# Nanobody replacements against a Dialister nuclear transport factor 2 family protein

The target, a nuclear transport factor 2 family protein from Dialister: MSLEMLEEKEAIRELMDRFSCLECDIEGQSRFFTEDCLIRIHAGGEVTMEMKGREEMVRKFSGFASSVKASHHMNGQQVIEIHGNTATDTHYCRTVLLISMNGKDYFYDHYLRYEDQLVKTGGLWKIAVRDQYFVMSERREKI

The starting nanobody, numbered sequentially along the chain: EVQLVESGGGVVQPGGSLRLSCVASRIDFPILMMAWYRQTPGNQRDWLATIFLSGGQFYADSVKGRFTVSRDNAKNTVYLQMNSLRPEDTALYYCRDAELFYWGQGTLVTVSS

A model of the two together, with the target as the first chain:
Amino acid sequence: MSLEMLEEKEAIRELMDRFSCLECDIEGQSRFFTEDCLIRIHAGGEVTMEMKGREEMVRKFSGFASSVKASHHMNGQQVIEIHGNTATDTHYCRTVLLISMNGKDYFYDHYLRYEDQLVKTGGLWKIAVRDQYFVMSERREKI
Amino acid sequence: EVQLVESGGGVVQPGGSLRLSCVASRIDFPILMMAWYRQTPGNQRDWLATIFLSGGQFYADSVKGRFTVSRDNAKNTVYLQMNSLRPEDTALYYCRDAELFYWGQGTLVTVSS
């Protein structure tokens, strides 16, 4: 593996880590996507949501983000394949959200897999297609 | 485990309207995302709409502008308002906790003259 290949994989790994550090900053997270991106969310082998474009992502997720008191998004292993100006990144992550509803706080604990397709334009990698999978989920009331 | 019961299906003429309900029971926690699907015989289930606990709404292209999802969190109920119904909307309609794997029995909608 060449030094250039290592640098490209590290750039993609850092992109994913920066995305996760911005959990619930939807405007900030959107900058890692192409303008015409496709985002699909899956659970139990079925699509549960689809969004097209950064503008729709920001507009429709902002309401959700405003209900989150605290979040923790931890990335796990990443498998990155680079093919010229395109790439794939498969990674697992765990996202825990603290959400208030009617004066009570609840934890939503999500075990996720992302299957991302990326393009490099203008020297920068961006996510063109994201397939997010709910692998396991748990819920609990905050004590 | 969460139980989901769909209702409000029936027979309606083309151009008509129908409101489906989905009542969730055995819930210890608010359901974060609720989704509606439909299925015709011999086909996969089609995703139609998803609504977040916070009220954010997402729609498949096939139903945008005609269907509206809403929820009443106090009643643990999600609604699908279907307007301008067409014969191709004839299907079995399901609701789902969008993070989980199980399905209810569904409610049948028939659009015919």

All structures and binding effects here are computed rather than measured, so they may be mistaken.

## CDR3 and CDR2 side chains

The first variant replaces the binder's Arg96 with Pro and Glu99 with Ser, and is predicted to fall far behind the starting design. In CDR3, Arg96 hydrogen-bonds to the backbone of the target's Ala43, while Glu99 engages the target's His110 and Arg139. Proline restricts the backbone and serine has no charge, so either could hurt, but no reliable pose emerges to show how.

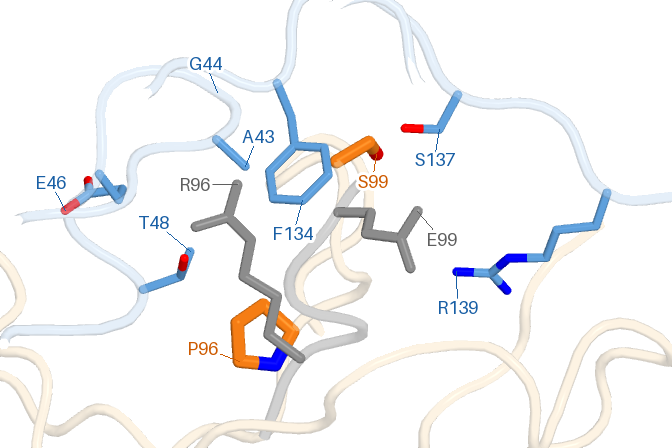
Arg96 to Pro and Glu99 to Ser, overlaid on the earlier pose near the target's Ala43 and Arg139, with old side chains gray, new ones orange and target residues blue. Only one of the repeated predictions is pictured each time, with dashes for its possible hydrogen bonds; the text follows the consensus of the predictions, so the two can differ.

Changing Leu53 to Gly and Phe58 to Leu, both in CDR2, probably impairs binding severely. Leu53 touches the target's Met101, and Phe58 rests against its Met49, Met51, Lys60 and Phe61. The variant's placement is uncertain, though both replacements remove nonpolar surface that plausibly anchors the loop.

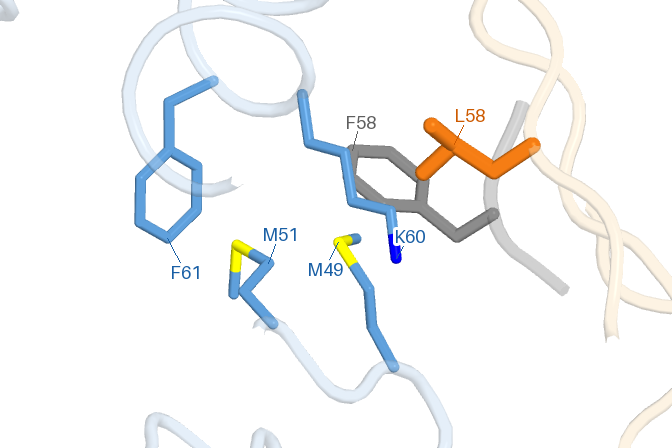
Phe58 to Leu beside the target's Met49, Met51, Lys60 and Phe61.

With Asp97 to Leu and Glu99 to Asp in CDR3, the variant is a better predicted binder than the starting design and becomes the incumbent. Leu97 gives up a salt bridge to the target's Arg139 and finds no steady partner. The shorter Asp99 keeps its own bridge and the hydrogen bond to the target's His110, and its backbone now bonds to the target's Ser137. One well-placed acid may be enough here, although the two replacements cannot be credited separately.

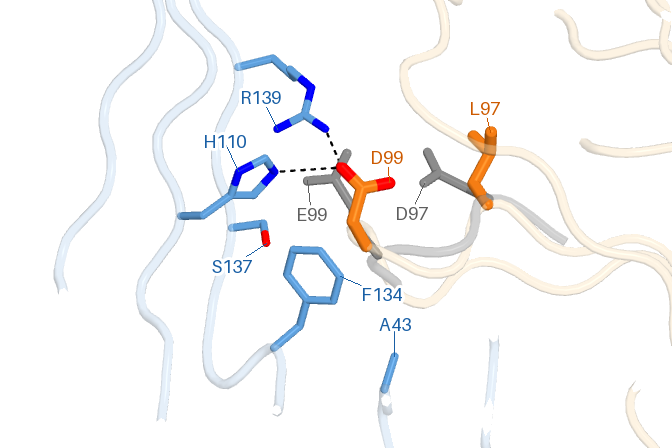
Asp97 to Leu and Glu99 to Asp near the target's His110, Ser137 and Arg139.

When Phe58 to Tyr and Phe101 to Tyr are introduced into the incumbent, modelled binding declines sharply. Tyr58 hydrogen-bonds to the backbone of the target's Lys60 but loses its Met51 and Phe61. In CDR3, Tyr101 trades nonpolar contact with the target's Phe134 and Val135 for bonds to their backbone. The new hydrogen bonds apparently fail to repay the lost packing.

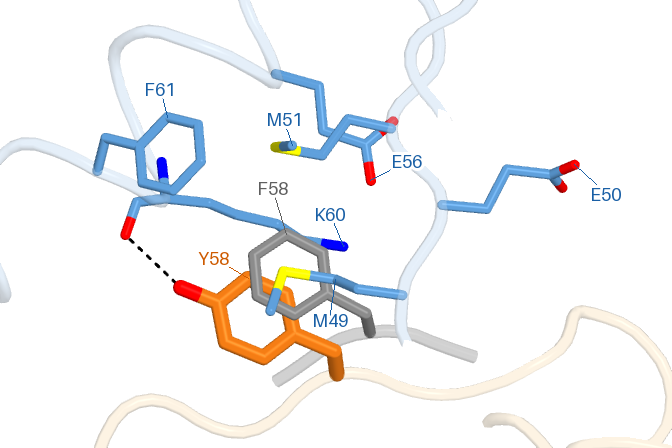
Phe58 to Tyr among the target's Met49, Met51, Lys60 and Phe61.

If Phe58 to Lys and Asp99 to Tyr are introduced, the expected verdict is a large impairment. No dependable pose results. Lysine would bring positive charge to a largely nonpolar patch beside the target's Lys60, and tyrosine cannot form the salt bridge to the target's Arg139.

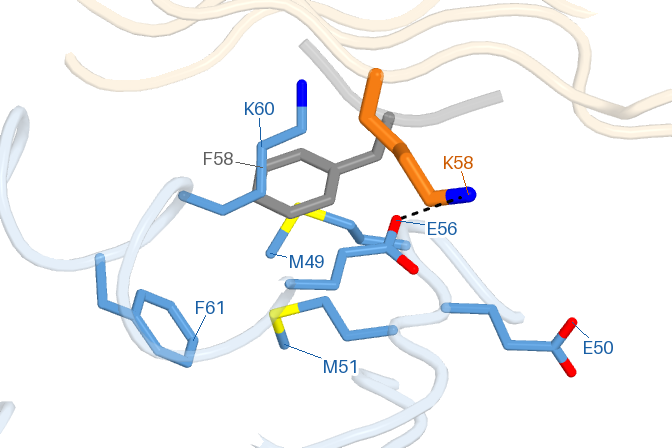
Phe58 to Lys near the target's Met49, Met51, Lys60 and Phe61.

## CDR1 and CDR2 contacts

The pair Phe29 to Val and Leu53 to Ile roughly matches the incumbent in the predictions and is not kept. In CDR1, Val29 preserves contact with the target's Tyr106 and Arg139 and adds its Tyr108, suggesting that a ring is unnecessary. Ile53 stays against the target's Met101 while exchanging its Ile99 for Phe64.

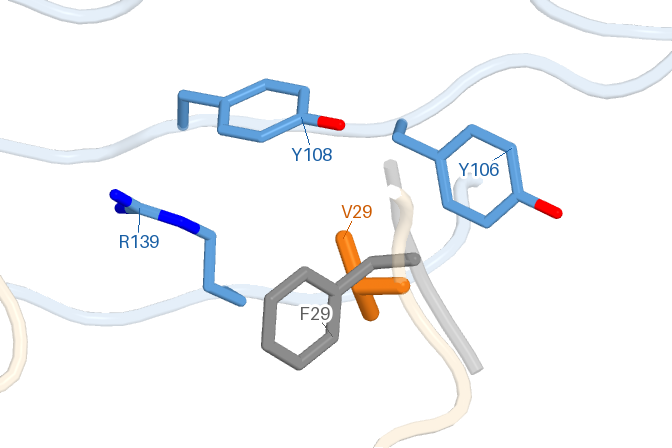
Phe29 to Val beside the target's Tyr106, Tyr108 and Arg139.

Replacing Thr50 with Val and Phe58 with Arg in CDR2 probably weakens binding greatly. Valine has threonine's shape but lacks the hydroxyl that can bond to the backbone of the target's Thr48. Arginine again puts positive charge near the target's Lys60. Without a trustworthy pose, both explanations remain tentative.

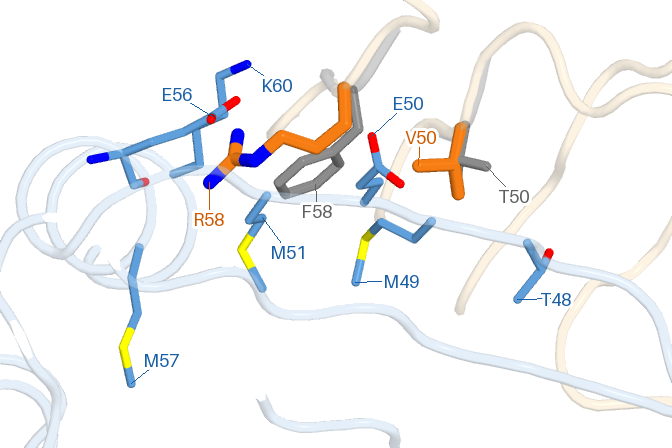
Thr50 to Val and Phe58 to Arg, overlaid on the earlier pose near the target's Thr48, Met49 and Lys60.

## Around the target's His110 and Arg139

The variant with Gln57 to Glu and Asp99 to Glu is a worse predicted binder than the incumbent. In CDR2, Glu57 retains the backbone hydrogen bond to the target's Lys60. Glu99 keeps the links to the target's Ser137 and Arg139 but loses the bond to its His110, while the binder's Phe101 slips off the target's Phe134. These contacts do not settle which replacement is responsible.

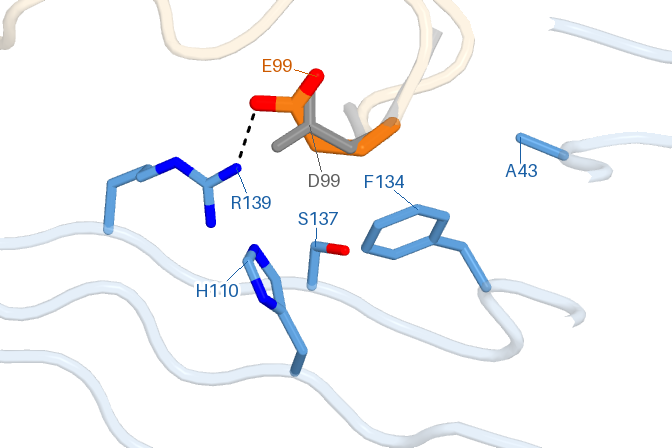
Asp99 to Glu near the target's His110, Phe134, Ser137 and Arg139.

When Thr50 to Val is combined with Asp99 to Trp, predicted binding drops steeply. The model cannot place this variant with confidence. It lacks both the hydroxyl facing the target's Thr48 and the acid facing its Arg139, and the bulky indole may also crowd the site.

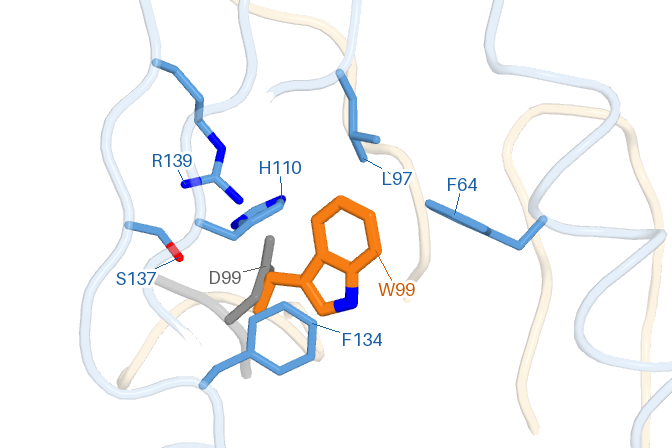
Asp99 to Trp near the target's His110, Phe134, Ser137 and Arg139.

If Phe29 to Val and Asp99 to Glu go in together, the computed verdict is essentially no change, and the incumbent stays. Val29 again reaches the target's Tyr108. Glu99 again loses the bond to the target's His110 while keeping the bridge to its Arg139, so that hydrogen bond seems dispensable, at least alongside Val29.

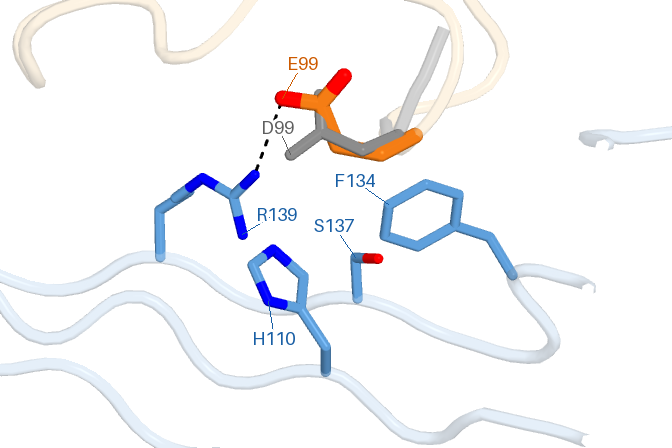
Asp99 to Glu beside the target's His110, Ser137 and Arg139.

The combination of Gln57 to Leu and Asp99 to Ala is predicted to underperform the incumbent badly. Its pose is unresolved. Gln57 bonds to the target's Lys60 through the backbone, which leucine could in principle also do, whereas alanine cannot pair with the target's Arg139. That makes the missing acid the likelier cause, though it is not tested alone.

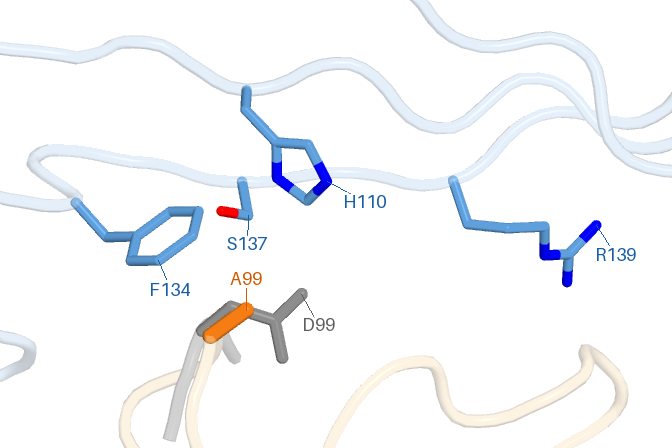
Asp99 to Ala near the target's His110, Phe134 and Arg139.

## Packing across the CDR loops

Changing Leu32 to Ala in CDR1 and Phe101 to Tyr probably does major harm to binding. Ala32 still touches the target's Tyr108 but no longer reaches its Phe64. Tyr101 keeps only the target's Gly44, losing Ala43, Phe134 and Val135. Both positions thus shed nonpolar contact, a plausible reason for the decline.

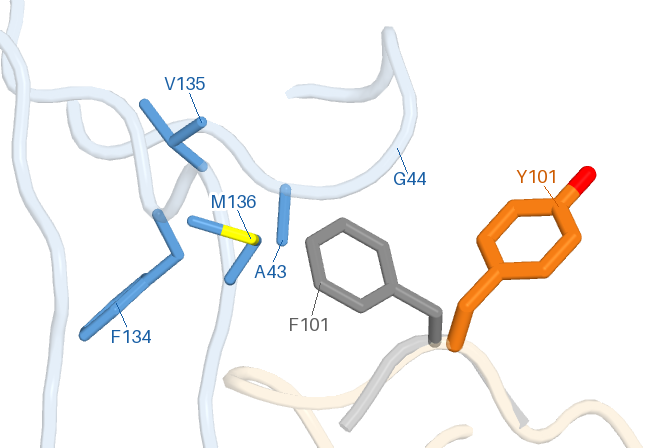
Phe101 to Tyr near the target's Ala43, Gly44, Phe134 and Val135.

The variant carrying Phe29 to Tyr and Thr50 to Ala is a much worse predicted binder than the incumbent. Tyr29 meets the same target residues as before, Tyr106 and Arg139. Ala50 touches the target's Met49 but cannot bond to its Thr48, and the binder's framework Tyr37 loses a bond to that threonine too. The contacts point toward position 50 without proving it.

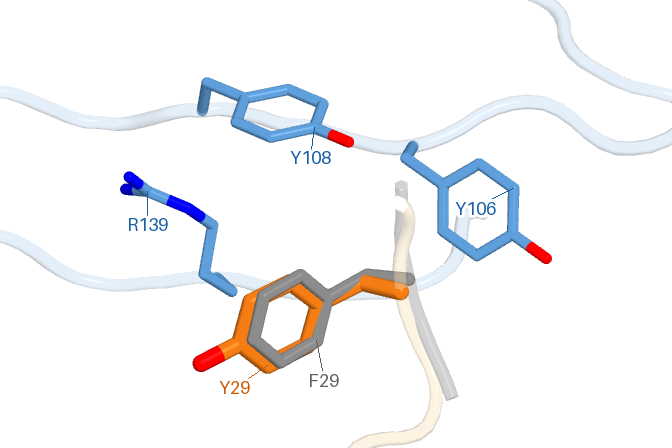
Phe29 to Tyr beside the target's Tyr106, Tyr108 and Arg139.

When Ser54 to Thr and Phe101 to Ile are introduced, modelled binding declines. In CDR2, Thr54 adds the target's Gly63 to an existing contact with its Phe64. Ile101 retains only the target's Gly44, suggesting that a branched nonpolar side chain cannot span the patch as phenylalanine does.

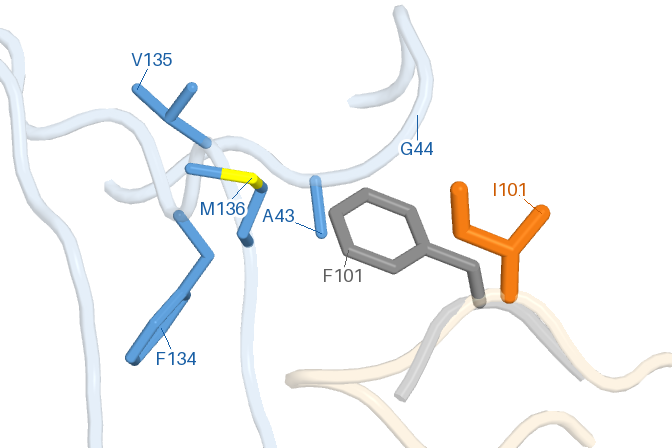
Phe101 to Ile near the target's Ala43, Gly44, Phe134 and Val135.

If Phe29 to Val and Gly56 to Thr are introduced, the predicted verdict is improvement, and both are kept. Val29 once more adds the target's Tyr108. In CDR2, Gly56 only grazes the target's Lys60, whereas threonine supplies a side chain to rest against it. The binder's Asp99 also settles against the target's His110. Since the earlier Val29 variants only tie, Thr56 may supply the gain, but it is never tested alone.

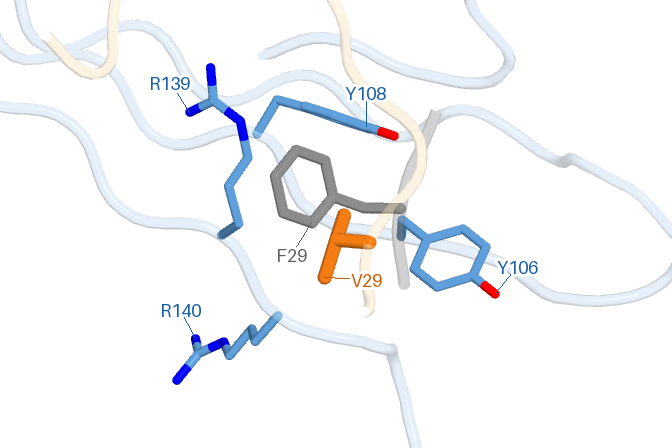
Phe29 to Val near the target's Tyr106, Tyr108 and Arg139.

## What the target asks of a binder

The best design overall carries Phe29 to Val, Gly56 to Thr, Asp97 to Leu and Glu99 to Asp. It is predicted to bind far better than the starting nanobody, with a confidently modelled interface.

Its sequence: EVQLVESGGGVVQPGGSLRLSCVASRIDVPILMMAWYRQTPGNQRDWLATIFLSGTQFYADSVKGRFTVSRDNAKNTVYLQMNSLRPEDTALYYCRLADLFYWGQGTLVTVSS

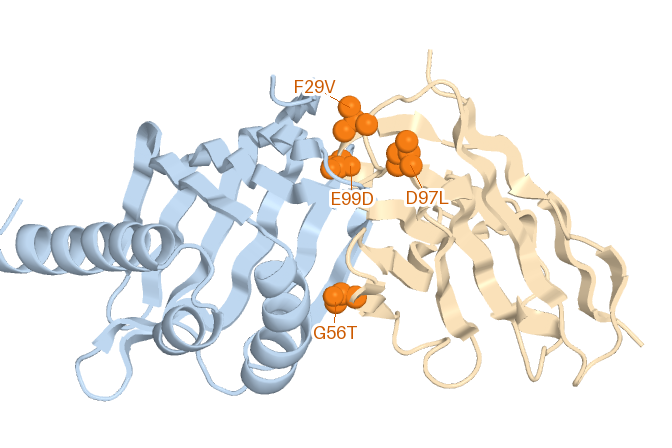
The final complex, with the target pale blue, the binder pale orange and side chains that differ from the start shown as orange spheres.

The predictions favor an acid at binder position 99, facing the target's Arg139. Asp fits and Glu can be tolerated, while every variant with an uncharged residue there fares far worse. A second acid at 97 appears unnecessary.

They also favor phenylalanine at binder position 58, against the target's Met49, Met51 and Phe61, and at 101, against its Ala43, Phe134 and Val135. Variants with Leu, Tyr, Lys or Arg at 58, or Tyr or Ile at 101, all fall behind. Along the target's strand around Thr48, the models favor keeping the hydrogen bonds from the binder's Thr50 and framework Tyr37 and Trp47, and avoiding Val or Ala at 50.

Elsewhere in the binder, the predictions support Val29 by the target's tyrosines and Thr56 against its Lys60. They also support retaining Arg96 and nonpolar bulk at 32 and 53. Every variant pairs two replacements, so the preferences seen repeatedly, at 50, 58, 99 and 101, are the best supported.